Changing a nanobody against a bacterial alpha/beta hydrolase

Target, the alpha/beta hydrolase: MKPINLVCFSHGKESGPWGTKIKHLASIAKRLGFNVMSPDYSSEMNPNERVKMLLAKKPQAINKLVLVGSSMGGYVSLVSSKELNPDGLFVLAPAVFLEGFEIQNPKPTAKIIEIVQGWNDVVVPTENVISYANENKITLHLVDSDHRLTSELKNIGDIFEVFLKNVLKIS

Starting nanobody, numbered sequentially: QVQLVESGGGLVQAGGSLRLSCAASGIIFSDATFAWYRQDPGKQRALVARILADGYTYYDDSVKGRFTISRDNAKNTVHLQMNSLKPEDTAVYYCNAQGPAGLSDYWGQGTQVTVSS

Predicted starting complex, target first:
């Protein structure tokens, strides 16, 4: 049975499927009436194989589908959105224009897309994400944090809540 | 430059135990993901266990309940405790590391584990 509204999280390289960021955002999604899932990608470190894993899960919802991804999981969410066509796409410090990733400039498909990026990110250079957002005309939130974004977690949660409310308003 | 040095391999009878160690240098240890891989003759390396920077662990189904991966950030070492060893566990075991940036793998030289019946 498909959930009415679903958020599917894709974790990054440094944490498992229920790390601090995902737990926080999941609690917000649940409060707004979304079901949540977070596949465990930890057996696979190849980002394109993680894309295949997400597509094989075939996340679906009756009303609204949202993909949320962090770092490598941001890449996975952006690339997978072409096939999954979610209503919302929310990515944290996404791996774009990053050496080693096959699709440097993934072209996402979603009705609402937002990016959160830290100014002090030494893993995914901030200028990569600024350039990516500018080229693809995506809303970008720059916050005073590093790659993990945990020092700004409360603020990011508030941004995410507004984002989800906007997704629910899509007719 | 990143260096990974394995130790603790050897010959052991079935049912026995071994503890593999991997000393890491040239990498920010607390930010890195570590893994143990095994290689059988003529085959590609296969993942045995992984430990992420935050401590989350993954195990191949064949070793769950028998092997334990751990990390000691104070000593910059990763361990694989191998219990209830079987002859099919015989392989060369490699320590692997990835830093938080990029997708480059770093490998140790490997250590032989031989389990006799």

All structures and binding effects here come from computation rather than measurement.

Mutant 1. Problem: If we make L103P in the binder's CDR3, do we lose predicted affinity? Solution: Yes, it falls, so the starting design remains the running best. Leu103 packs against the target's Pro47, Gly100 and Phe101, whereas the mutant has no reliable pose. Proline's shorter reach may cover this largely nonpolar patch less well.

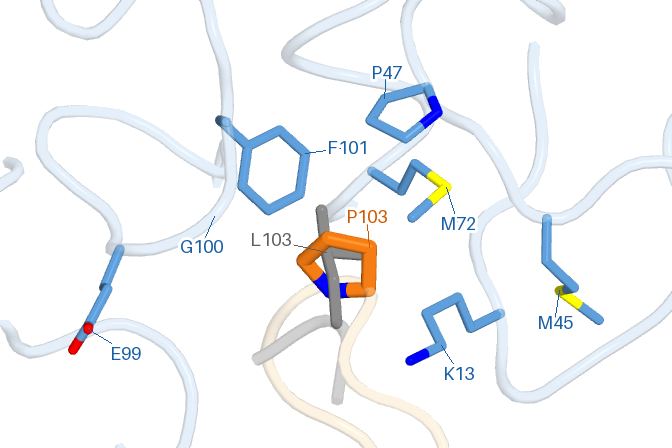
L103P near target Pro47, Gly100 and Phe101, with the old side chain gray, the new one orange and target residues blue. These views use one predicted model apiece and draw its polar contacts as dashes; the text counts only contacts that most of the models share.

Mutant 2. Problem: How does predicted binding shift, if at all, with Y56R in CDR2? Solution: It shifts sharply downward, and the pose becomes uncertain. Tyr56 lies against the target's Gly16, Pro17, Asp40 and Ser42 and hydrogen-bonds to Asp40. Arginine could in principle pair with that aspartate, but probably cannot replace the ring's packing.

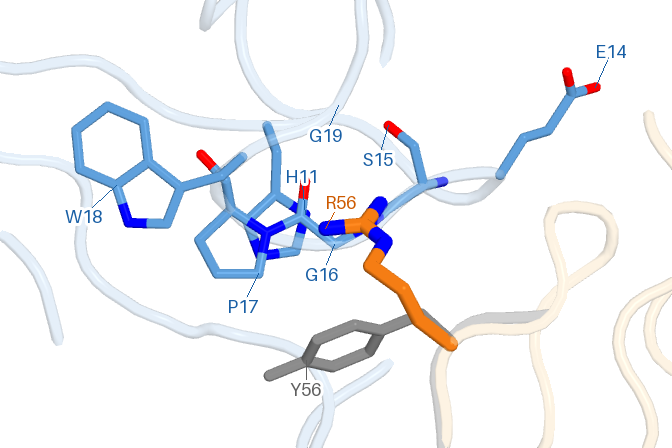
Y56R overlaid on the earlier pose, near target Gly16 and Pro17.

Mutant 3. Problem: Would L52Y with Y56L, both in CDR2, make predicted binding worse or better? Solution: Much worse, with no dependable pose. Leu52 normally touches the target's Glu14 and Ser15, and leucine at 56 cannot supply tyrosine's hydrogen bond to target Asp40. Losing Tyr56 is again a plausible cause, but the two changes cannot be separated.

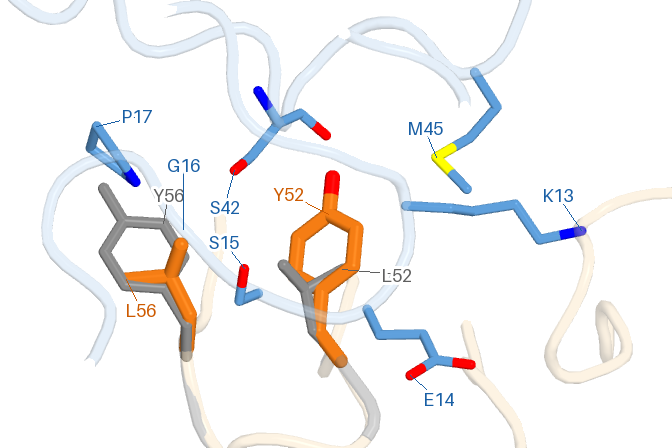
L52Y and Y56L overlaid on the earlier pose, near target Glu14, Ser15 and Pro17.

Mutant 4. Problem: What is the predicted effect of L103Y, in CDR3, on recognition of the target? Solution: Recognition suffers badly, and the binder cannot be placed with confidence. Tyrosine's large, rigid ring may not fit where leucine meets the target's Pro47, Gly100 and Phe101.

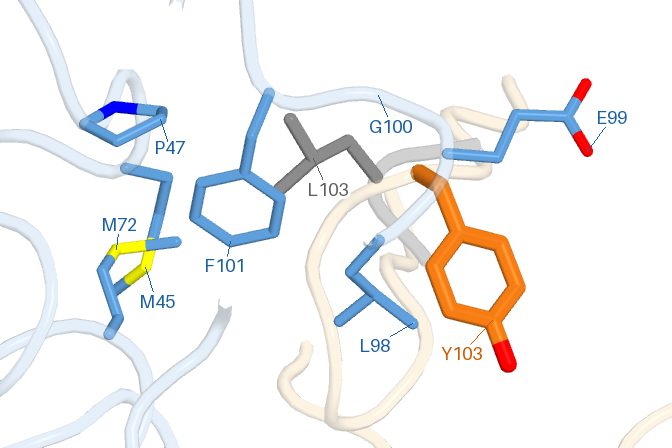
L103Y near target Pro47, Gly100 and Phe101.

Mutant 5. Problem: If we make L52Q in CDR2, do we lose predicted affinity? Solution: No, it is roughly kept, and the running best stands. Gln52 gives up leucine's contact with target Glu14, still touches Ser15, and hydrogen-bonds to Ser42 and the Ser15 backbone. The new polar bonds seem only to offset the lost packing.

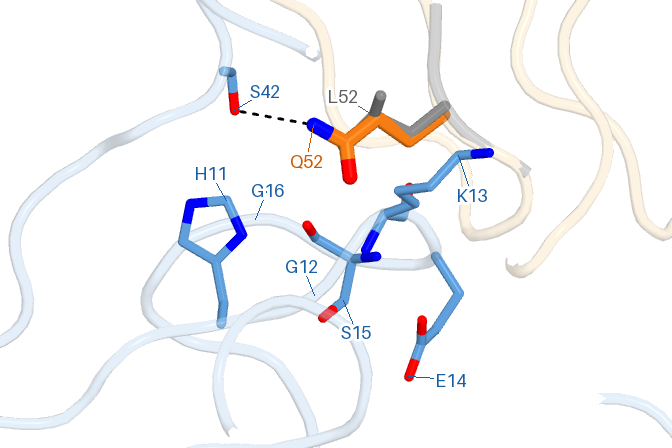
L52Q near target Glu14, Ser15 and Ser42.

Mutant 6. Problem: How does predicted binding shift with R50K in CDR2 plus L103D in CDR3? Solution: It shifts far downward, leaving no trustworthy pose. Arg50 hydrogen-bonds to the target's Ser42 backbone and packs against Met45. Lysine keeps the charge but has a smaller bonding group, while aspartate brings a charge to Leu103's nonpolar patch. Either could be responsible.

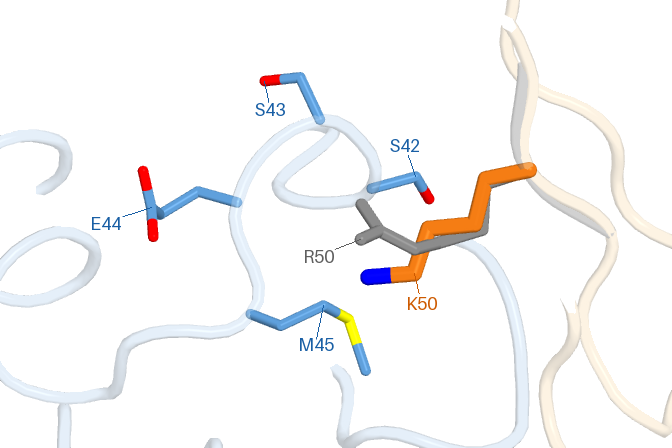
R50K overlaid on the earlier pose, near target Ser42 and Met45.

Mutant 7. Problem: Hypothetically, would L52F in CDR2 with L103P in CDR3 make predicted binding worse or better? Solution: Better, and this becomes the running best. Phe52 keeps leucine's contacts with target Glu14 and Ser15 and adds Lys13 and Ser42, although binder Tyr56 loses Ser42. Pro103 touches target Glu99 and Gly100, leaving Pro47 and Phe101. Since L103P alone is unfavorable, the broad ring at 52 probably supplies the gain, at least in this pairing.

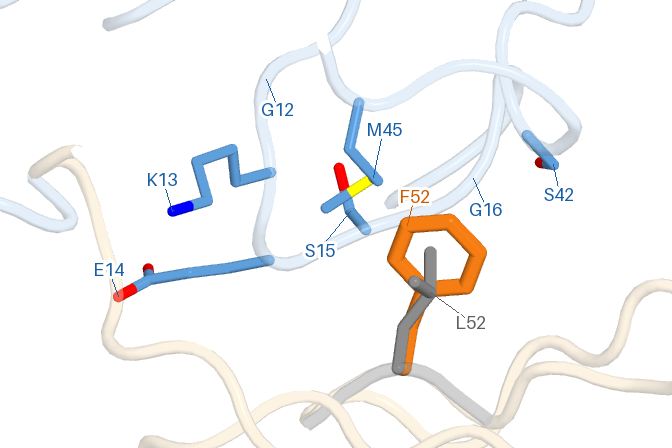
L52F near target Lys13, Glu14, Ser15 and Ser42.

Mutant 8. Problem: How does D105E, in CDR3, affect predicted recognition? Solution: Recognition improves, and the change is carried forward. Neither acid makes a lasting contact with the target. Elsewhere, binder Thr33 gains packing against target Met45, binder Ala53 against Glu14, and binder Gln98 hydrogen-bonds to Lys13. The effect looks indirect, and the contacts do not show how it arises.

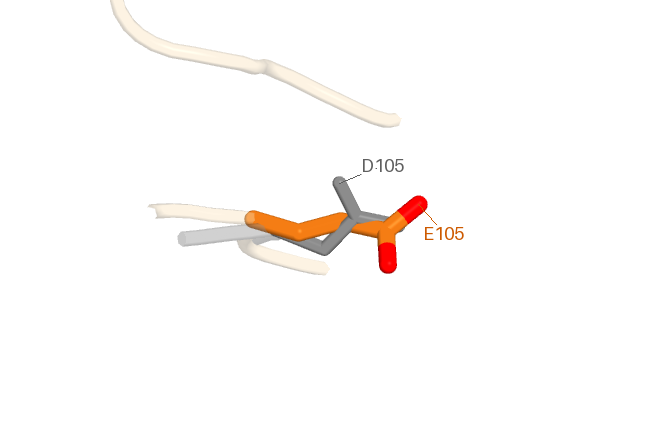
D105E, with no target residue close enough to draw.

Mutant 9. Problem: If we make G102F in CDR3, do we lose predicted affinity? Solution: No, we gain it, and have a new running best. Gly102 offers only a backbone hydrogen bond to target Lys13. Phe102 packs against the target's Lys13, Met72, Leu98, Phe101 and Val123, while binder Ala101 now bonds to Lys13 through its backbone. Filling this hydrophobic pocket apparently outweighs losing the contacts gained with D105E.

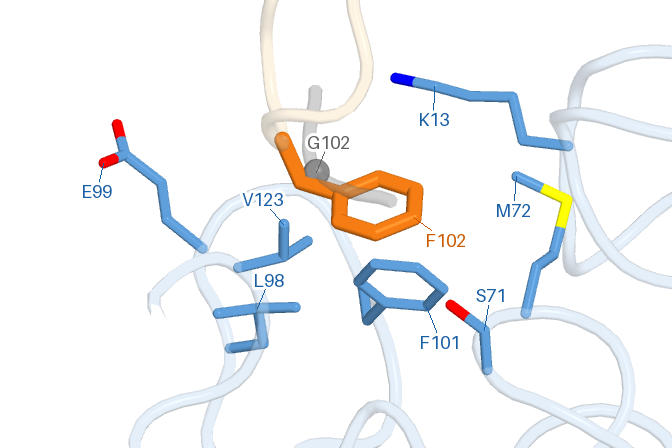
G102F among target Lys13, Met72, Leu98, Phe101 and Val123.

Mutant 10. Problem: How does predicted binding shift, if at all, with D31Y in CDR1? Solution: It hardly shifts, so Asp31 stays. Its salt bridge with target Arg148 gives way to tyrosine packing against the same residue. Arginine can partner either an acid or an aromatic ring, which may explain the even trade.

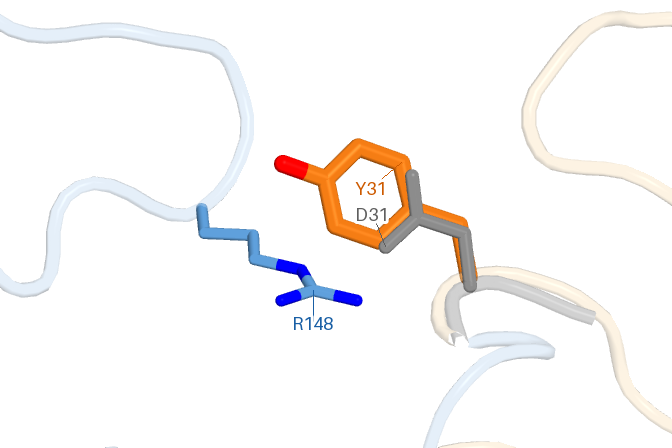
D31Y beside target Arg148.

Mutant 11. Problem: Would D54A with Y58T, both in CDR2, make predicted binding worse or better? Solution: Far worse, and the pose is unresolved. Asp54 rests against the target's Ser15, and Tyr58 against Ser42 and Ser43. Both replacements are smaller and may leave gaps, but neither can be singled out.

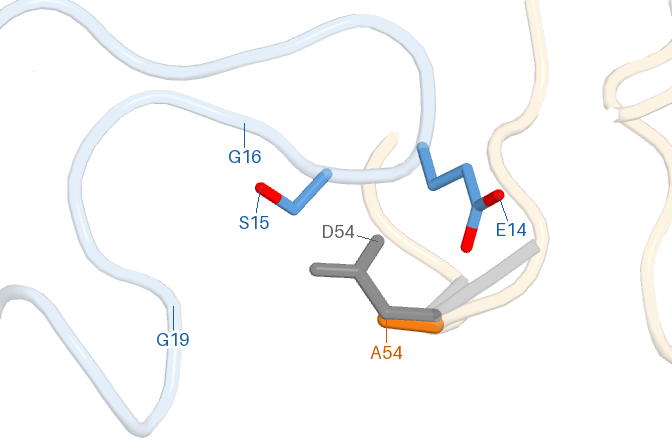
D54A overlaid on the earlier pose, near target Ser15 and Gly16.

Mutant 12. Problem: What do F52N in CDR2 and G99P in CDR3 together do to predicted recognition? Solution: It suffers greatly. Asn52 touches target Glu14 and Ser15 and hydrogen-bonds to the Ser15 backbone, but loses the ring's contacts with Lys13 and Ser42. Pro99 keeps glycine's backbone bond to Lys13. Binder Pro100 gains target Glu14, while binder Thr33 loses a hydrogen bond to the Lys13 backbone. Lost packing, a stiffer CDR3 or both could be the cause.

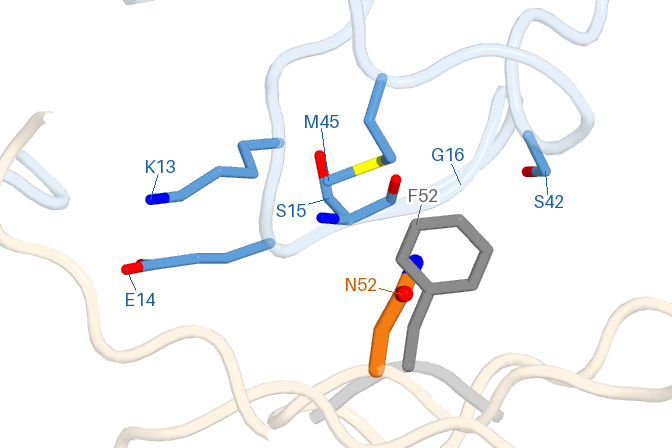
F52N near target Lys13, Glu14, Ser15 and Ser42.

Mutant 13. Problem: If we make D54R in CDR2, do we lose predicted affinity? Solution: Yes, it falls steeply, and no convincing pose remains. Asp54's modest contact with target Ser15 does not explain so large a drop. Its short acidic side chain may help shape the CDR2 turn, a role that arginine would not fill.

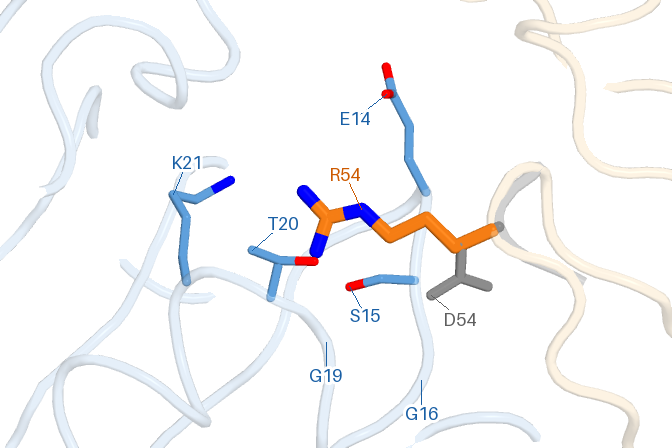
D54R overlaid on the earlier pose, near target Glu14, Ser15 and Lys21.

Mutant 14. Problem: How does predicted binding shift with D54A in CDR2 plus F102L in CDR3? Solution: It shifts strongly downward, without a reliable pose. Leucine may underfill the pocket that Phe102 occupies among target Met72, Leu98, Phe101 and Val123. However, Asp54 beside target Ser15 is also replaced, so the cost of F102L alone is unknown.

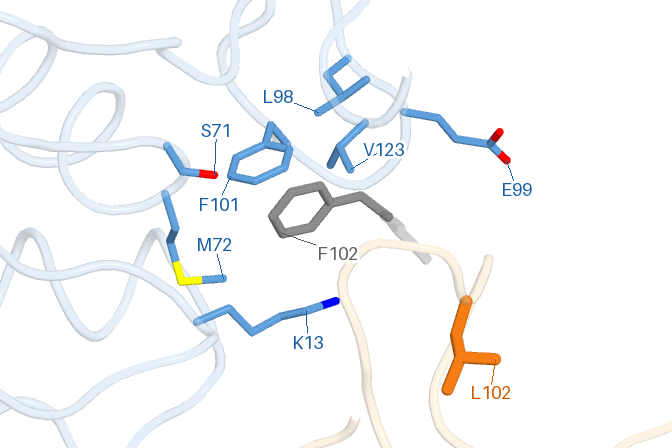
F102L overlaid on the earlier pose, among target Met72, Leu98, Phe101 and Val123.

Mutant 15. Problem: Hypothetically, would Y58N in CDR2 make predicted binding worse or better? Solution: Much worse. Asn58 touches and hydrogen-bonds to target Ser42 but loses Ser43, as does the binder's framework Leu47. Binder Thr33 loses its bond to target Lys13, and binder Phe102 loses Val123. New contacts from binder Phe52, Asp54 and Tyr56, to target Met45, Gly16 and Ser42 respectively, do not compensate. The Tyr58 ring seems to brace the wider interface.

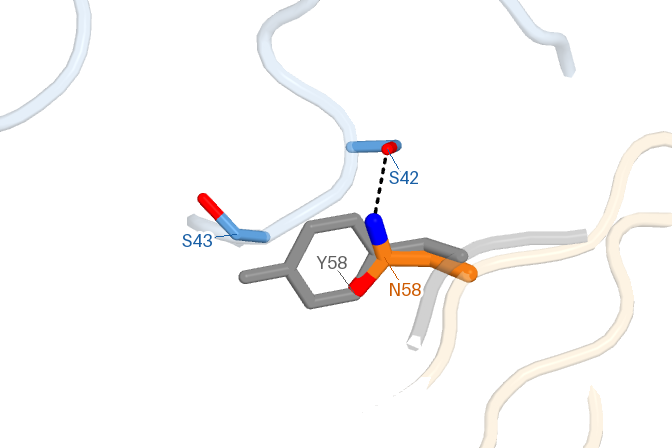
Y58N beside target Ser42 and Ser43.

Mutant 16. Problem: How do Q98N and A101Y, both in CDR3, affect predicted recognition? Solution: It looks essentially the same, so neither change is kept. Asn98 touches target Met45 just as glutamine does. Tyr101 retains the backbone bond to target Lys13 and adds packing against Val122 and Val123. That packing may be worth little, or the shorter Asn98 may cancel it.

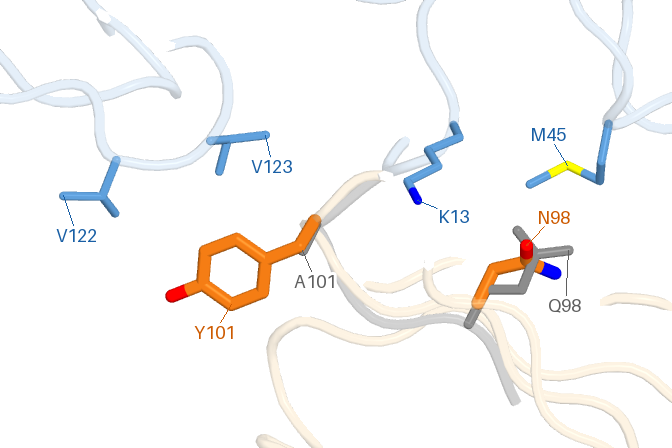
Q98N and A101Y near target Lys13, Met45, Val122 and Val123.

Mutant 17. Problem: If we make Q98D in CDR3, do we lose predicted affinity? Solution: Yes, it falls, although Asp98 keeps glutamine's contact with target Met45 and adds a salt bridge to Lys13. The contacts alone do not explain this. Stripping water from a charge beside methionine may cost more than the bridge returns.

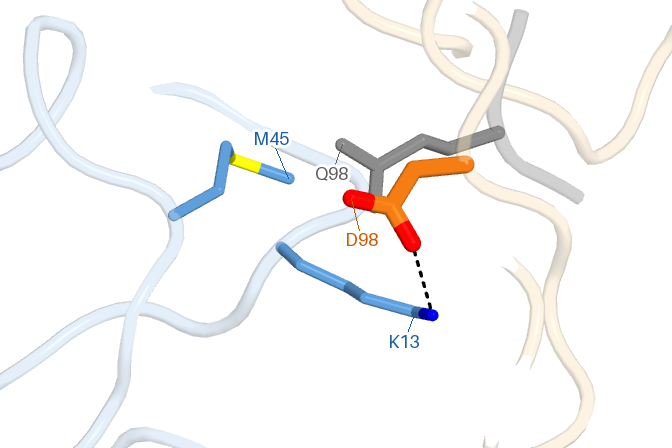
Q98D near target Lys13 and Met45.

Mutant 18. Problem: How does predicted binding shift, if at all, with G99Y in CDR3? Solution: It shifts downward, and Gly99 stays. Tyr99 keeps the backbone bond to target Lys13, but its ring finds no partner. Binder Ala101 loses its bond to Lys13, and binder Phe102 loses Lys13 and Met72. New contacts of Phe102 with target Glu99 and binder Pro100 with Val123 suggest that the loop rearranges without glycine's flexibility.

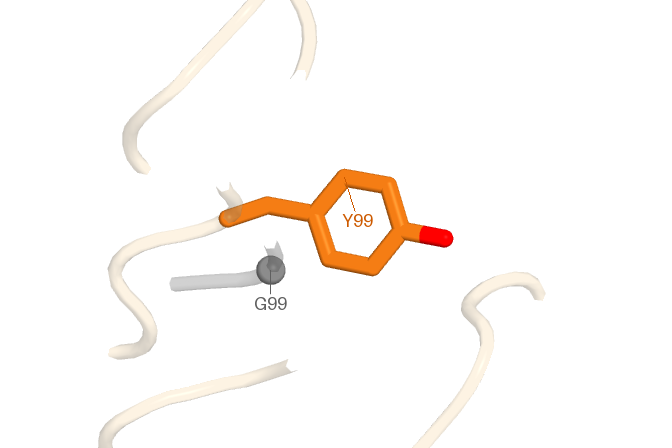
G99Y, with no target residue close enough to draw.

The best design overall is mutant 9, which carries L52F, G102F, L103P and D105E. It is predicted to bind far better than the start, with a confidently modelled interface.

Final sequence: QVQLVESGGGLVQAGGSLRLSCAASGIIFSDATFAWYRQDPGKQRALVARIFADGYTYYDDSVKGRFTISRDNAKNTVHLQMNSLKPEDTAVYYCNAQGPAFPSEYWGQGTQVTVSS

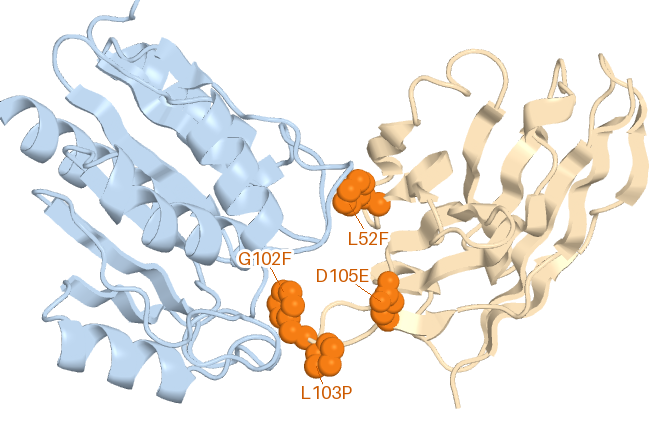
The final complex, with the target pale blue, the binder pale orange and the changed side chains as orange spheres.

The predictions favor a binder whose aromatic rings carry the interface: Phe52 across target Lys13 to Ser15 and Ser42, Tyr56 at Pro17 and Asp40, Tyr58 over Ser42 and Ser43, and Phe102 in the hydrophobic pocket around Met72. Target Lys13 also takes hydrogen bonds from binder Thr33, Gly99 and Ala101.

Around this core, they favor the binder's short acidic Asp54, flexible Gly99, neutral amide at 98 and, indirectly, Glu105. Position 31 accepts aspartate or tyrosine against target Arg148. Arg50 is sensible to keep, though never changed alone, and Pro103 is supported only alongside Phe52. The predictions argue against arginine at binder positions 54 and 56, tyrosine at 99 and 103, aspartate at 98, and trading the Tyr58 ring for a small polar side chain.